The target was an RNA methyltransferase from a Clostridiales bacterium, possibly a single domain of it.

Target sequence: MKNQTGNKTAEKAEIITSPSNSNIKRIKSLMMKKFRDSEKLFIAEGRKMVAEALLSDYEVELLVFSESFSELLPIETEDRAVRRLVVKDSLFGSLSDTQTPQGILAVIKQKSFDLKEEIGKDRSFLVILDGVKDPGNLGTIIRTVDAAGGNGVVLINDCVDPYNPKAVRSTMGSIFRVPVYQADDTEGLLDDLSREGYHIAASHLDGSNVFTWAGGYSKTALVIGSESHGISLTVKQKAHSLIKIPMVGGAESLNASVAAGILIYEIFRKGIILDM

Starting minibinder sequence: DDDDDDRRRRRRRRREYRRIAIRILKRLKKNPPFRLLYRLLKKIYAKGKFYDKRIQRLLKKLQKKLDAGKLNEKLEDRIIIILQLILSDDDDD

Predicted starting complex, target first:
Amino acid sequence: MKNQTGNKTAEKAEIITSPSNSNIKRIKSLMMKKFRDSEKLFIAEGRKMVAEALLSDYEVELLVFSESFSELLPIETEDRAVRRLVVKDSLFGSLSDTQTPQGILAVIKQKSFDLKEEIGKDRSFLVILDGVKDPGNLGTIIRTVDAAGGNGVVLINDCVDPYNPKAVRSTMGSIFRVPVYQADDTEGLLDDLSREGYHIAASHLDGSNVFTWAGGYSKTALVIGSESHGISLTVKQKAHSLIKIPMVGGAESLNASVAAGILIYEIFRKGIILDM
Amino acid sequence: DDDDDDRRRRRRRRREYRRIAIRILKRLKKNPPFRLLYRLLKKIYAKGKFYDKRIQRLLKKLQKKLDAGKLNEKLEDRIIIILQLILSDDDDD
């Protein structure tokens, strides 16, 4: 009846049903930035995201399955290195950030990346996000950097938390491959980048046409401004180039992630020509 | 003609990963502690899932870890879960 050494099979089959279970409370708390920061954890939800986490070098603290999902996979919890829980379907719904949860999520340890190590390299392409507030835009830009083979994303001036569940989901797994840095000192960062030979190109409406811009630097830092205010004054003052996507129609601007995609791939195109 | 070159490259890549999978399967068969991993990878092999980029990355990672002698219980468990997730996706096709 009580959990004894010889009664492990009964524990292995237990389905968590209570919202007051300590693991459930912990997972729910990770919807808040405060707890993600203090615990150094975040959540990745869904088959694709969990598979990407497991393929990565990230430390997975806990896997959580709904009871319905666990019936699709033989979930063995005894003597397994990766800890796993099975929860009642309705309880899993309360843990999910999505409308139609798949029944799987992972609690993952955040990684620290050394920005100084990256900027000391001979070749580097960094994308700097200056006050980007929309988690969908942030995640899509990280995904785009991944696709283009960029070396990392740097967040300045109070961007949305990259570990926000919507941001994580929007990366489609790229968060596990692209280093994301958070910089507290914008001026110091830009000075360091200049000192280490980066060309700082900032997106700005008064900038030069990106398609005719020379580009092709071995070390480039592309700055994408906030949705509402564009690039900060500090970035404008310290950028070596201001660049823009020319608009010939009636639209005055593009969605931040779309603009970033065009700029990232134009820089990618210039770098391919240089490397080839 | 660029489409023909792309098709040839994809077929060549598929054959490459199929050969990698065979080599891995032979090595796992000689190392009995990896029975579940062997069985799941054999299932992947039988289904011909070598166009799947997740499988390609997994095979490269597994080959590298086996070559270095660094396949431990934690990494094995992670790979087993990945394979189970990929195999469960096929039931939707």
């Amino acid at each position: 009846m009580k959990n004894q050494t010889g009664n492990k099979t009964a524990e292995k089959a237990e389905i968590i049903t209570s919202p007051s279970n300590s693991n459930i409370k912990r997972i729910k708390s990770l919807m808040m930035k405060k707890f993600r920061d203090s615990e150094k954890l975040f959540i990745a939800e869904g088959r694709k995201m969990v598979a990407e986490a497991l393929l990565s070098d990230y430390e997975v603290e806990l896997l959580v399955f709904s009871e319905s999902f666990s019936e699709l996979l033989p979930i063995e919890t005894e003597d397994r290195a990766v800890r796993r829980l099975v929860v009642k379907d309705s309880l899993f719904g309360s843990l999910s950030d999505t409308q139609t949860p798949q029944g799987i999520l992972a609690v993952i340890k955040q990684k620290s990346f050394d920005l100084k190590e990256e900027i000391g390299k001979d070749r580097s392409f960094l994308v700097i996000l200056d006050g980007v507030k929309d988690p969908g835009n942030l995640g899509t830009i990280i995904r785009t950097v991944d696709a283009a083979g960029g070396n990392g994303v740097v967040l300045i001036n109070d961007c949305v938390d990259p570990y926000n569940p919507k941001a994580v989901r929007s990366t489609m797994g790229s968060i596990f491959r692209v280093p994301v840095y958070q910089a507290d000192d914008t001026e110091g960062l830009l000075d360091d980048l200049s000192r280490e030979g980066y060309h700082i190109a900032a997106s700005h409406l008064d900038g030069s046409n990106v398609f005719t811009w020379a580009g092709g630097y071995s070390k480039t830092a592309l700055v994408i401004g906030s949705e509402s205010h564009g690039i900060s004054l500090t970035v404008k003052q310290k950028a070596h180039s201001l660049i823009k996507i020319p608009m010939v129609g009636g639209a005055e601007s593009l969605n931040a992630s779309v603009a970033a995609g065009i700029l990232i791939y134009e820089i990618f195109r210039k770098g391919i020509i240089l490397d080839m | 003609d660029d489409d023909d070159d792309d098709r040839r490259r994809r077929r060549r890549r598929r054959r490459e990963y199929r050969r990698i999978a065979i080599r891995i399967l032979k090595r796992l068969k000689k190392n009995p502690p990896f029975r579940l991993l062997y069985r799941l990878l054999k299932k992947i092999y039988a289904k011909g899932k070598f166009y799947d980029k997740r499988i390609q990355r997994l095979l490269k990672k597994l080959q590298k870890k086996l070559d270095a002698g660094k396949l431990n219980e934690k990494l094995e468990d992670r790979i087993i879960i990945i394979l189970q997730l990929i195999l469960s996706d096929d039931d939707d096709d």

All structures and effects on binding below came from prediction, so they are informed guesses rather than measurements.

Ser88Tyr, in the binder's fourth helix, was predicted to leave affinity essentially as it was. The serine had only grazed target Arg47 and Leu73, whereas the tyrosine lay against target Arg47 and Phe69. There was evidently room for a ring, but the extra packing brought no clear benefit, and the starting design remained the parent sequence.

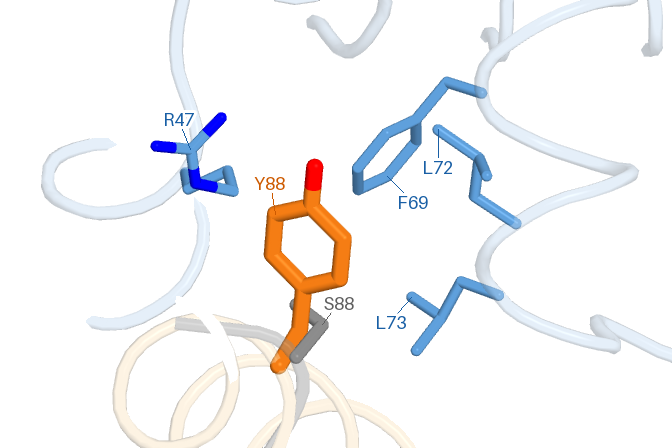
Ser88Tyr near target Arg47, Phe69 and Leu73, with the old side chain gray, the new one orange and target residues blue. Throughout, dashed lines are the polar contacts of just the one model drawn; only those that persist from model to model count as bonds in the text.

It seemed from the prediction that Asp77Gly, Ile81Val and Gln84Met, placed together in helix 4, were highly unfavorable to binding. Asp77 had formed salt bridges with target Arg80 and Arg84 and a hydrogen bond to the backbone of target Val82, all of which glycine gave up. Ile81 had nestled among target Leu54, Leu63, Val82 and Arg84, but the shorter valine reached only Leu54. Smaller gains, including Met84 reaching target Pro74, did not compensate. Either loss could have been responsible.

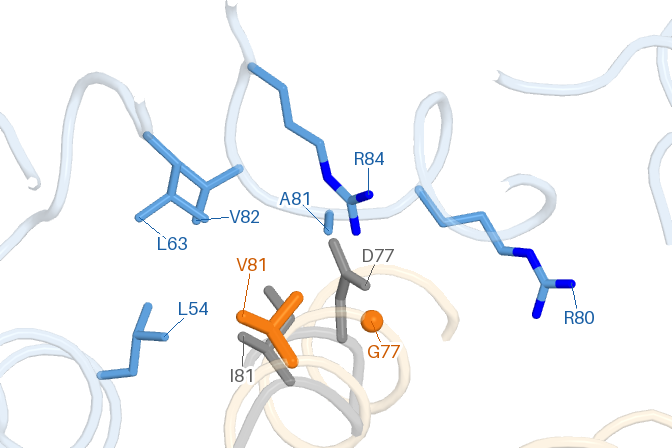
Ile81Val and Asp77Gly with target Leu54, Leu63, Arg80, Val82 and Arg84.

For the Leu85Val mutant, expected binding was on par with the parent sequence's. Leucine had rested on target Ala51, Phe69 and Ile104, while valine met only target Arg47. Binder Leu36 and Leu40 gained contact with target Ile75, which may have offset the lost hydrophobic packing.

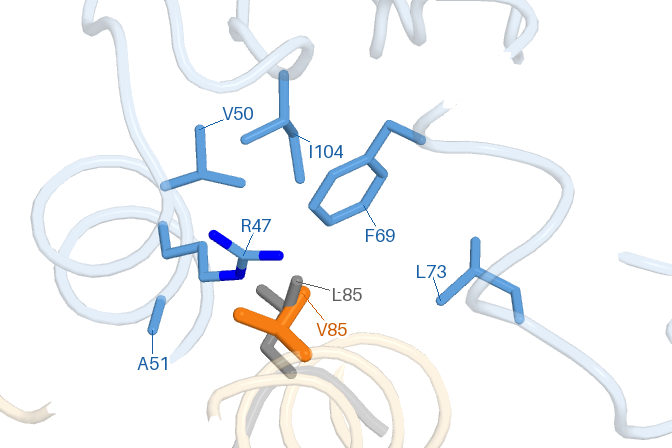
Leu85Val with target Arg47, Ala51, Phe69 and Ile104.

Asp77Glu made little difference to predicted affinity. The longer acid kept the salt bridge to target Arg80, lost the one to Arg84, and moved its backbone hydrogen bond from target Val82 to Ala81. Binder Glu73 also paired with target Arg80, while a few other contacts lapsed, including binder Lys61's bridge to target Asp57. Either acid apparently suited this arginine-rich patch.

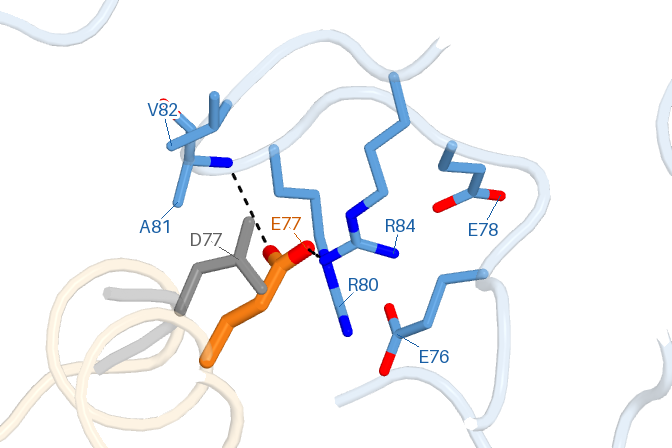
Asp77Glu with target Arg80, Ala81, Val82 and Arg84.

Ile80Leu, Ile81Arg and Gln84Met, all in helix 4, appeared severely unfavorable to modelled binding. The mutant could not be placed on the target with confidence, so its contacts were unknown. Previously, Ile80 had just brushed target Arg80 and Gln84 had leaned on target Leu73. Putting a charge into Ile81's largely hydrophobic site, beside target Arg84, was the likeliest problem, though this was not tested alone.

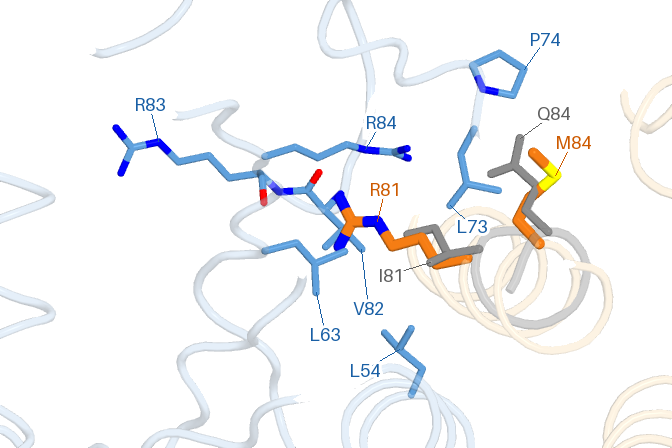
Ile81Arg and Gln84Met laid onto the earlier design's pose, with target Leu54, Leu63, Leu73 and Arg84.

For the mutant combining Arg54Val, Lys61Ile and Leu85Met, computed binding was comparable to the parent sequence's. In helix 3, binder position 54 stayed at the fringe of target Leu55. Lys61 had bonded to the backbone of target Leu55 and Ser56 and paired with Asp57, and isoleucine exchanged all this for packing on Leu55. Met85 preserved the leucine's hydrophobic contacts, and its backbone bonded to target Arg47. The substitutions may have been individually mild or may have cancelled out.

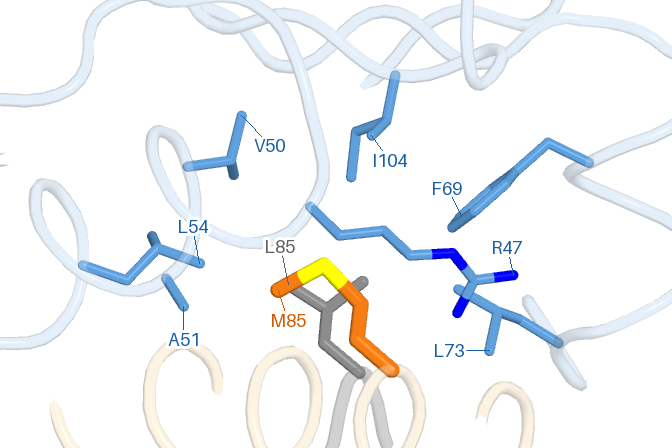
Leu85Met with target Arg47, Ala51, Phe69 and Ile104.

Leu58Phe, in helix 3, was predicted to weaken affinity sharply. The leucine had scarcely reached target Leu55, the phenylalanine packed against it, and binder Leu85 gained target Val50. These contacts did not explain the loss. The bulky ring may have disturbed the way the binder's helices fitted together.

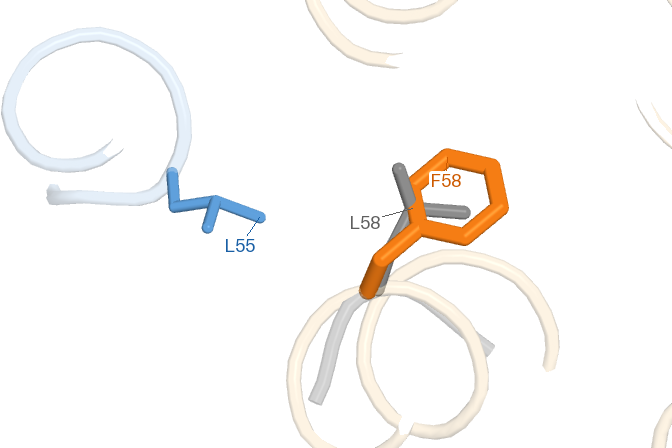
Leu58Phe beside target Leu55.

It seemed that Ile82Val, in helix 4, was favorable to predicted binding. The isoleucine had sat on target Leu54 and Leu55, and valine kept both while adding target Ala51. Trimming one methyl group perhaps let the binder settle more snugly against this target helix. The mutant became the parent sequence.

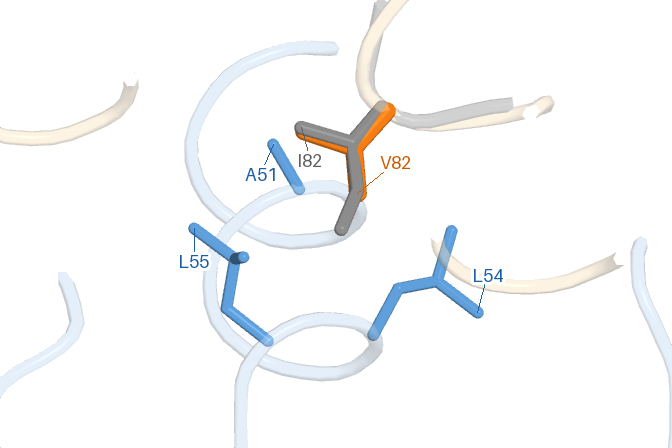
Ile82Val with target Ala51, Leu54 and Leu55.

For the Glu73Lys mutant, binding was expected to match the new parent sequence's. Both side chains, on helix 4, made only glancing contact with target Ala81, which probably explained why reversing the charge mattered so little. The substitution was set aside.

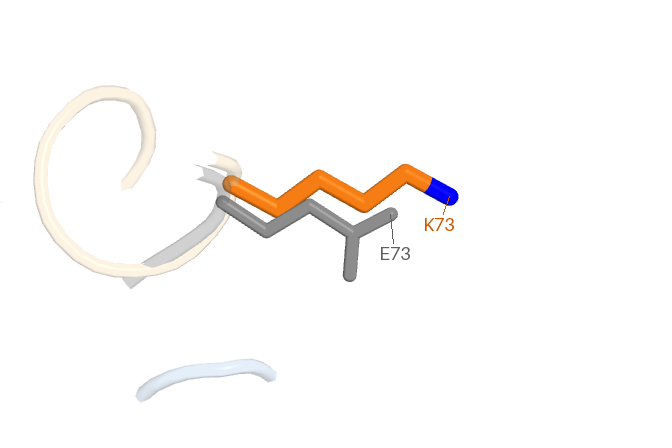
Glu73Lys, with no target residue close enough to be drawn.

Glu73Lys together with Lys74Leu and Ile79Met improved predicted affinity. Lys73 remained peripheral, and Leu74 packed on target Ala81 as the lysine had, now with a wholly nonpolar side chain. Ile79 had made no lasting contact, but the longer methionine reached target Leu55. A salt bridge between binder Asp89 and target Arg47 was lost. Since Glu73Lys alone had been neutral, the gain probably involved Leu74, Met79 or both. All three substitutions entered the parent sequence.

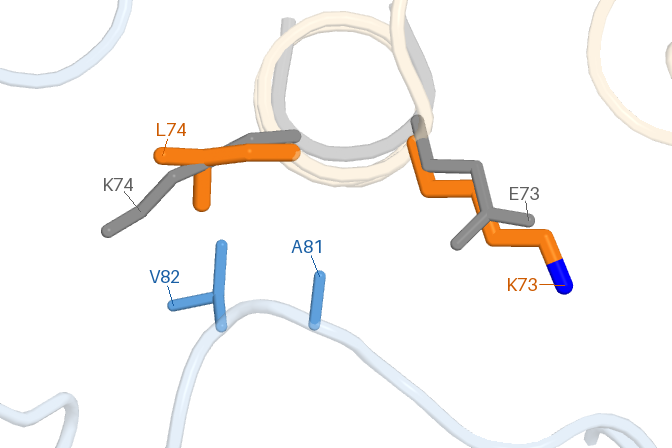
Lys74Leu and Glu73Lys with target Ala81 and Val82.

Arg78Asp, when placed in this parent sequence, appeared very unfavorable to computed binding. From helix 4, the arginine had hydrogen-bonded to the backbone of target Ala53, Leu54, Ser56 and Tyr58, where a helix gives way to a loop. Such helix ends expose carbonyl oxygens, which suit arginine's positive charge and hydrogen-bond donors. Aspartate still touched target Leu54 and found a salt bridge with target Arg83, but it made none of those bonds. Binder Asp77 also lost its bonds to the target backbone.

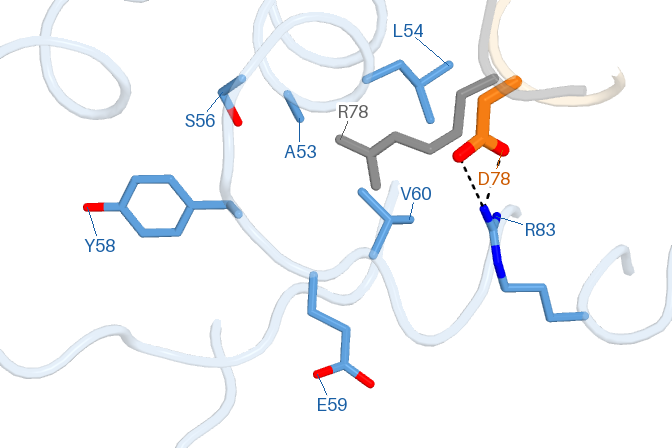
Arg78Asp with target Ala53, Leu54, Ser56, Tyr58 and Arg83.

For the mutant carrying Pro32Asp, Pro33Tyr and Ile81Leu, expected binding was far weaker than the parent sequence's. Neither proline, both in a binder loop, had held a contact with the target. Asp32 made none either, Tyr33 reached target Arg80, and Leu81 kept all of the isoleucine's partners. The contacts thus offered no explanation, although a loosened loop or leucine's different branching could have been at fault.

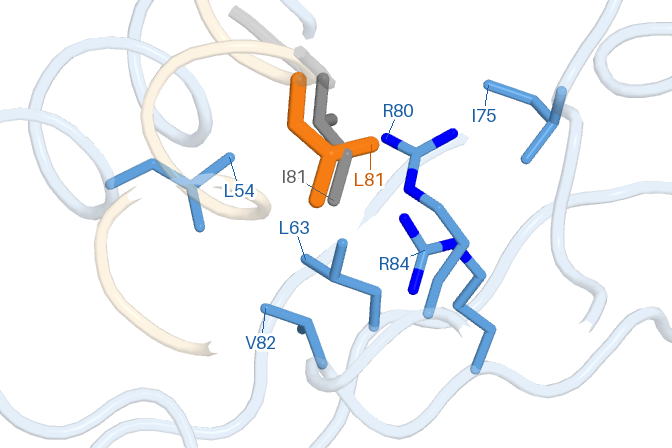
Ile81Leu with target Leu54, Leu63, Val82 and Arg84.

Pro33Tyr alone left predicted affinity about where it was. Like the proline, the tyrosine made no persistent contact with the target this time. That pointed to Pro32Asp, Ile81Leu or the combination as the source of the preceding loss.

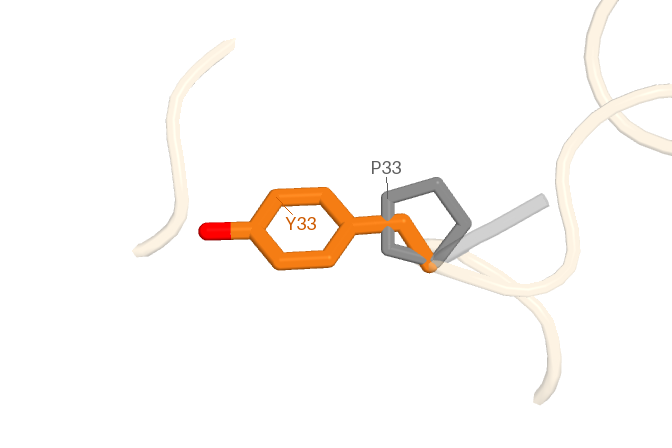
Pro33Tyr, with no target residue near enough to be shown.

It seemed that Leu58Phe, Met79Arg and Leu85Ala were jointly very unfavorable to modelled binding, and no reliable bound arrangement emerged. In the parent sequence, Leu58 and Met79 both rested on target Leu55, and Leu85 covered target Ala51, Phe69 and Ile104. Adding a charge and shrinking a side chain could both have hurt these hydrophobic contacts, but Leu58Phe had already been very costly alone, so neither could be blamed separately.

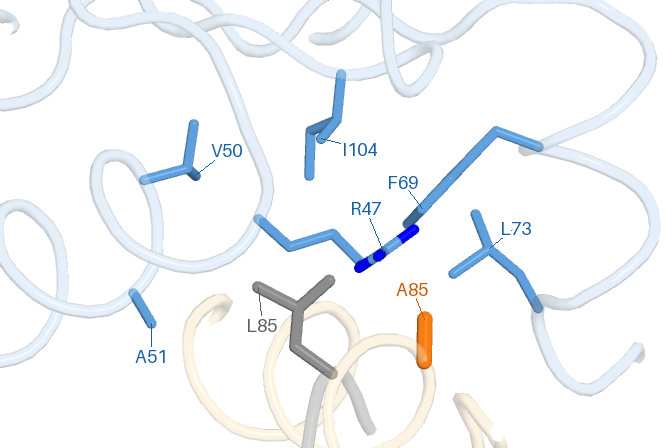
Leu85Ala with target Ala51, Phe69 and Ile104.

For the Arg39Gln, Arg78Glu and Ile81Val mutant, binding was predicted to be weaker than the parent sequence's. Binder position 39, in helix 2, had no stable target contact before or after. Glu78 touched target Leu54 but lacked the arginine's backbone hydrogen bonds, and Val81 kept target Leu54 and Leu63 while losing Val82 and Arg84. Binder Lys61 also lost its bridge to target Asp57. The result was consistent with an acid being unsuitable at position 78, though the valine may have contributed.

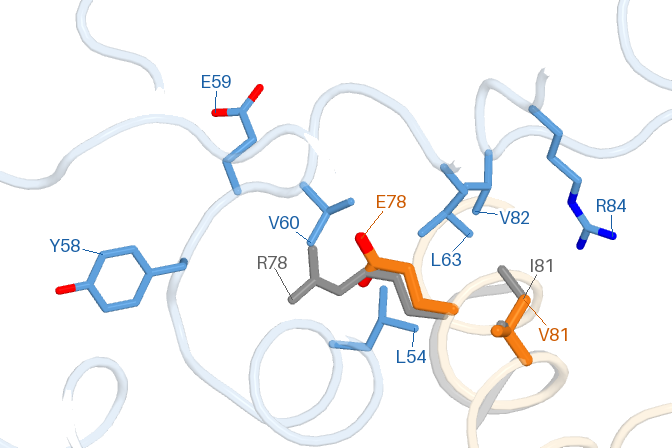
Arg78Glu and Ile81Val with target Leu54, Tyr58, Leu63, Val82 and Arg84.

Asp77Glu, Ile81Val and Leu85Gln together greatly weakened predicted affinity, leaving no trustworthy model of the complex. Asp77 had engaged target Arg80 and Arg84, while Ile81 and Leu85 had supplied much of helix 4's hydrophobic packing. Asp77Glu had been tolerated in an earlier parent sequence, so shortening position 81 while making position 85 polar was the more plausible cause.

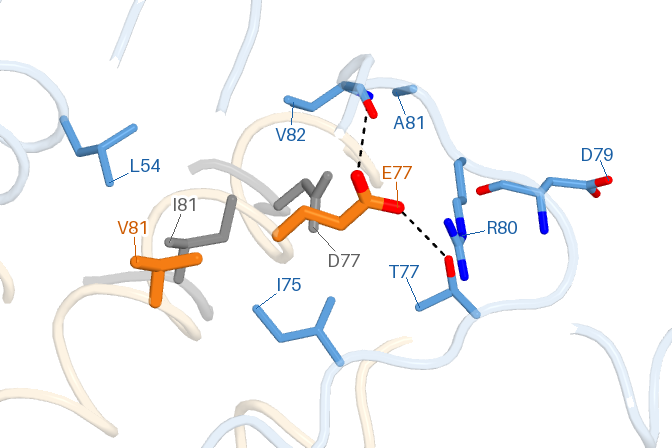
Asp77Glu and Ile81Val with target Leu54, Arg80, Ala81 and Val82.

The best design overall carried Glu73Lys, Lys74Leu, Ile79Met and Ile82Val. It was predicted to bind better than the starting design, with a confidently modelled interface.

Final sequence: DDDDDDRRRRRRRRREYRRIAIRILKRLKKNPPFRLLYRLLKKIYAKGKFYDKRIQRLLKKLQKKLDAGKLNKLLEDRMIIVLQLILSDDDDD

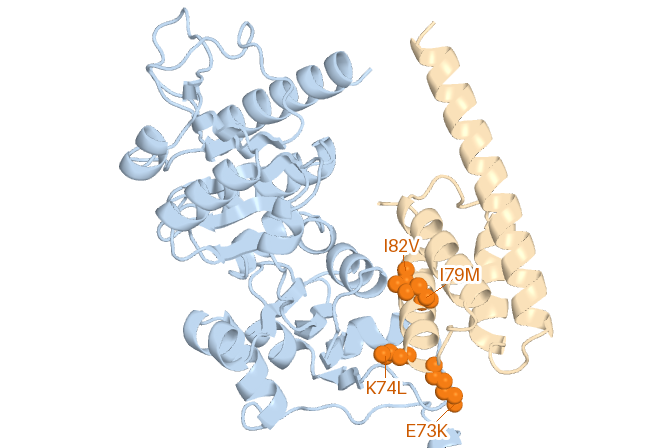
The final complex, with the target pale blue, the binder pale orange and side chains that differ from the start as orange spheres.

The predictions favored an interface carried by binder helix 4, with support from helix 3. Its clearest polar requirement was arginine at binder position 78, bonding to the target backbone at Ala53, Leu54, Ser56 and Tyr58. An acid at binder position 77, either aspartate or glutamate, suited the patch around target Arg80. In helix 3, Arg57 and Lys61 paired with target Glu52 and Asp57, although Lys61 was replaceable in one combination.

Among hydrophobic contacts, shape appeared to matter more than bulk. The favored set was isoleucine at binder position 81 against target Leu54, Leu63 and Val82, valine at 82 against target Leu54 and Leu55, and leucine at 58 beside target Leu55. Leu74 on target Ala81 and Met79 on target Leu55 were favored as part of a group. Binder position 85, facing target Ala51, Phe69 and Ile104, accepted leucine, valine or, in combination, methionine. The single substitutions tried at binder positions 33, 73 and 88 mattered little.

The predictions argued most directly against an acid at binder position 78 and phenylalanine at 58. Every mutant that replaced Ile81 also fared worse, as did those with Gly77, Arg79, Ala85 or Gln85, but each carried other substitutions, so these were less certain warnings.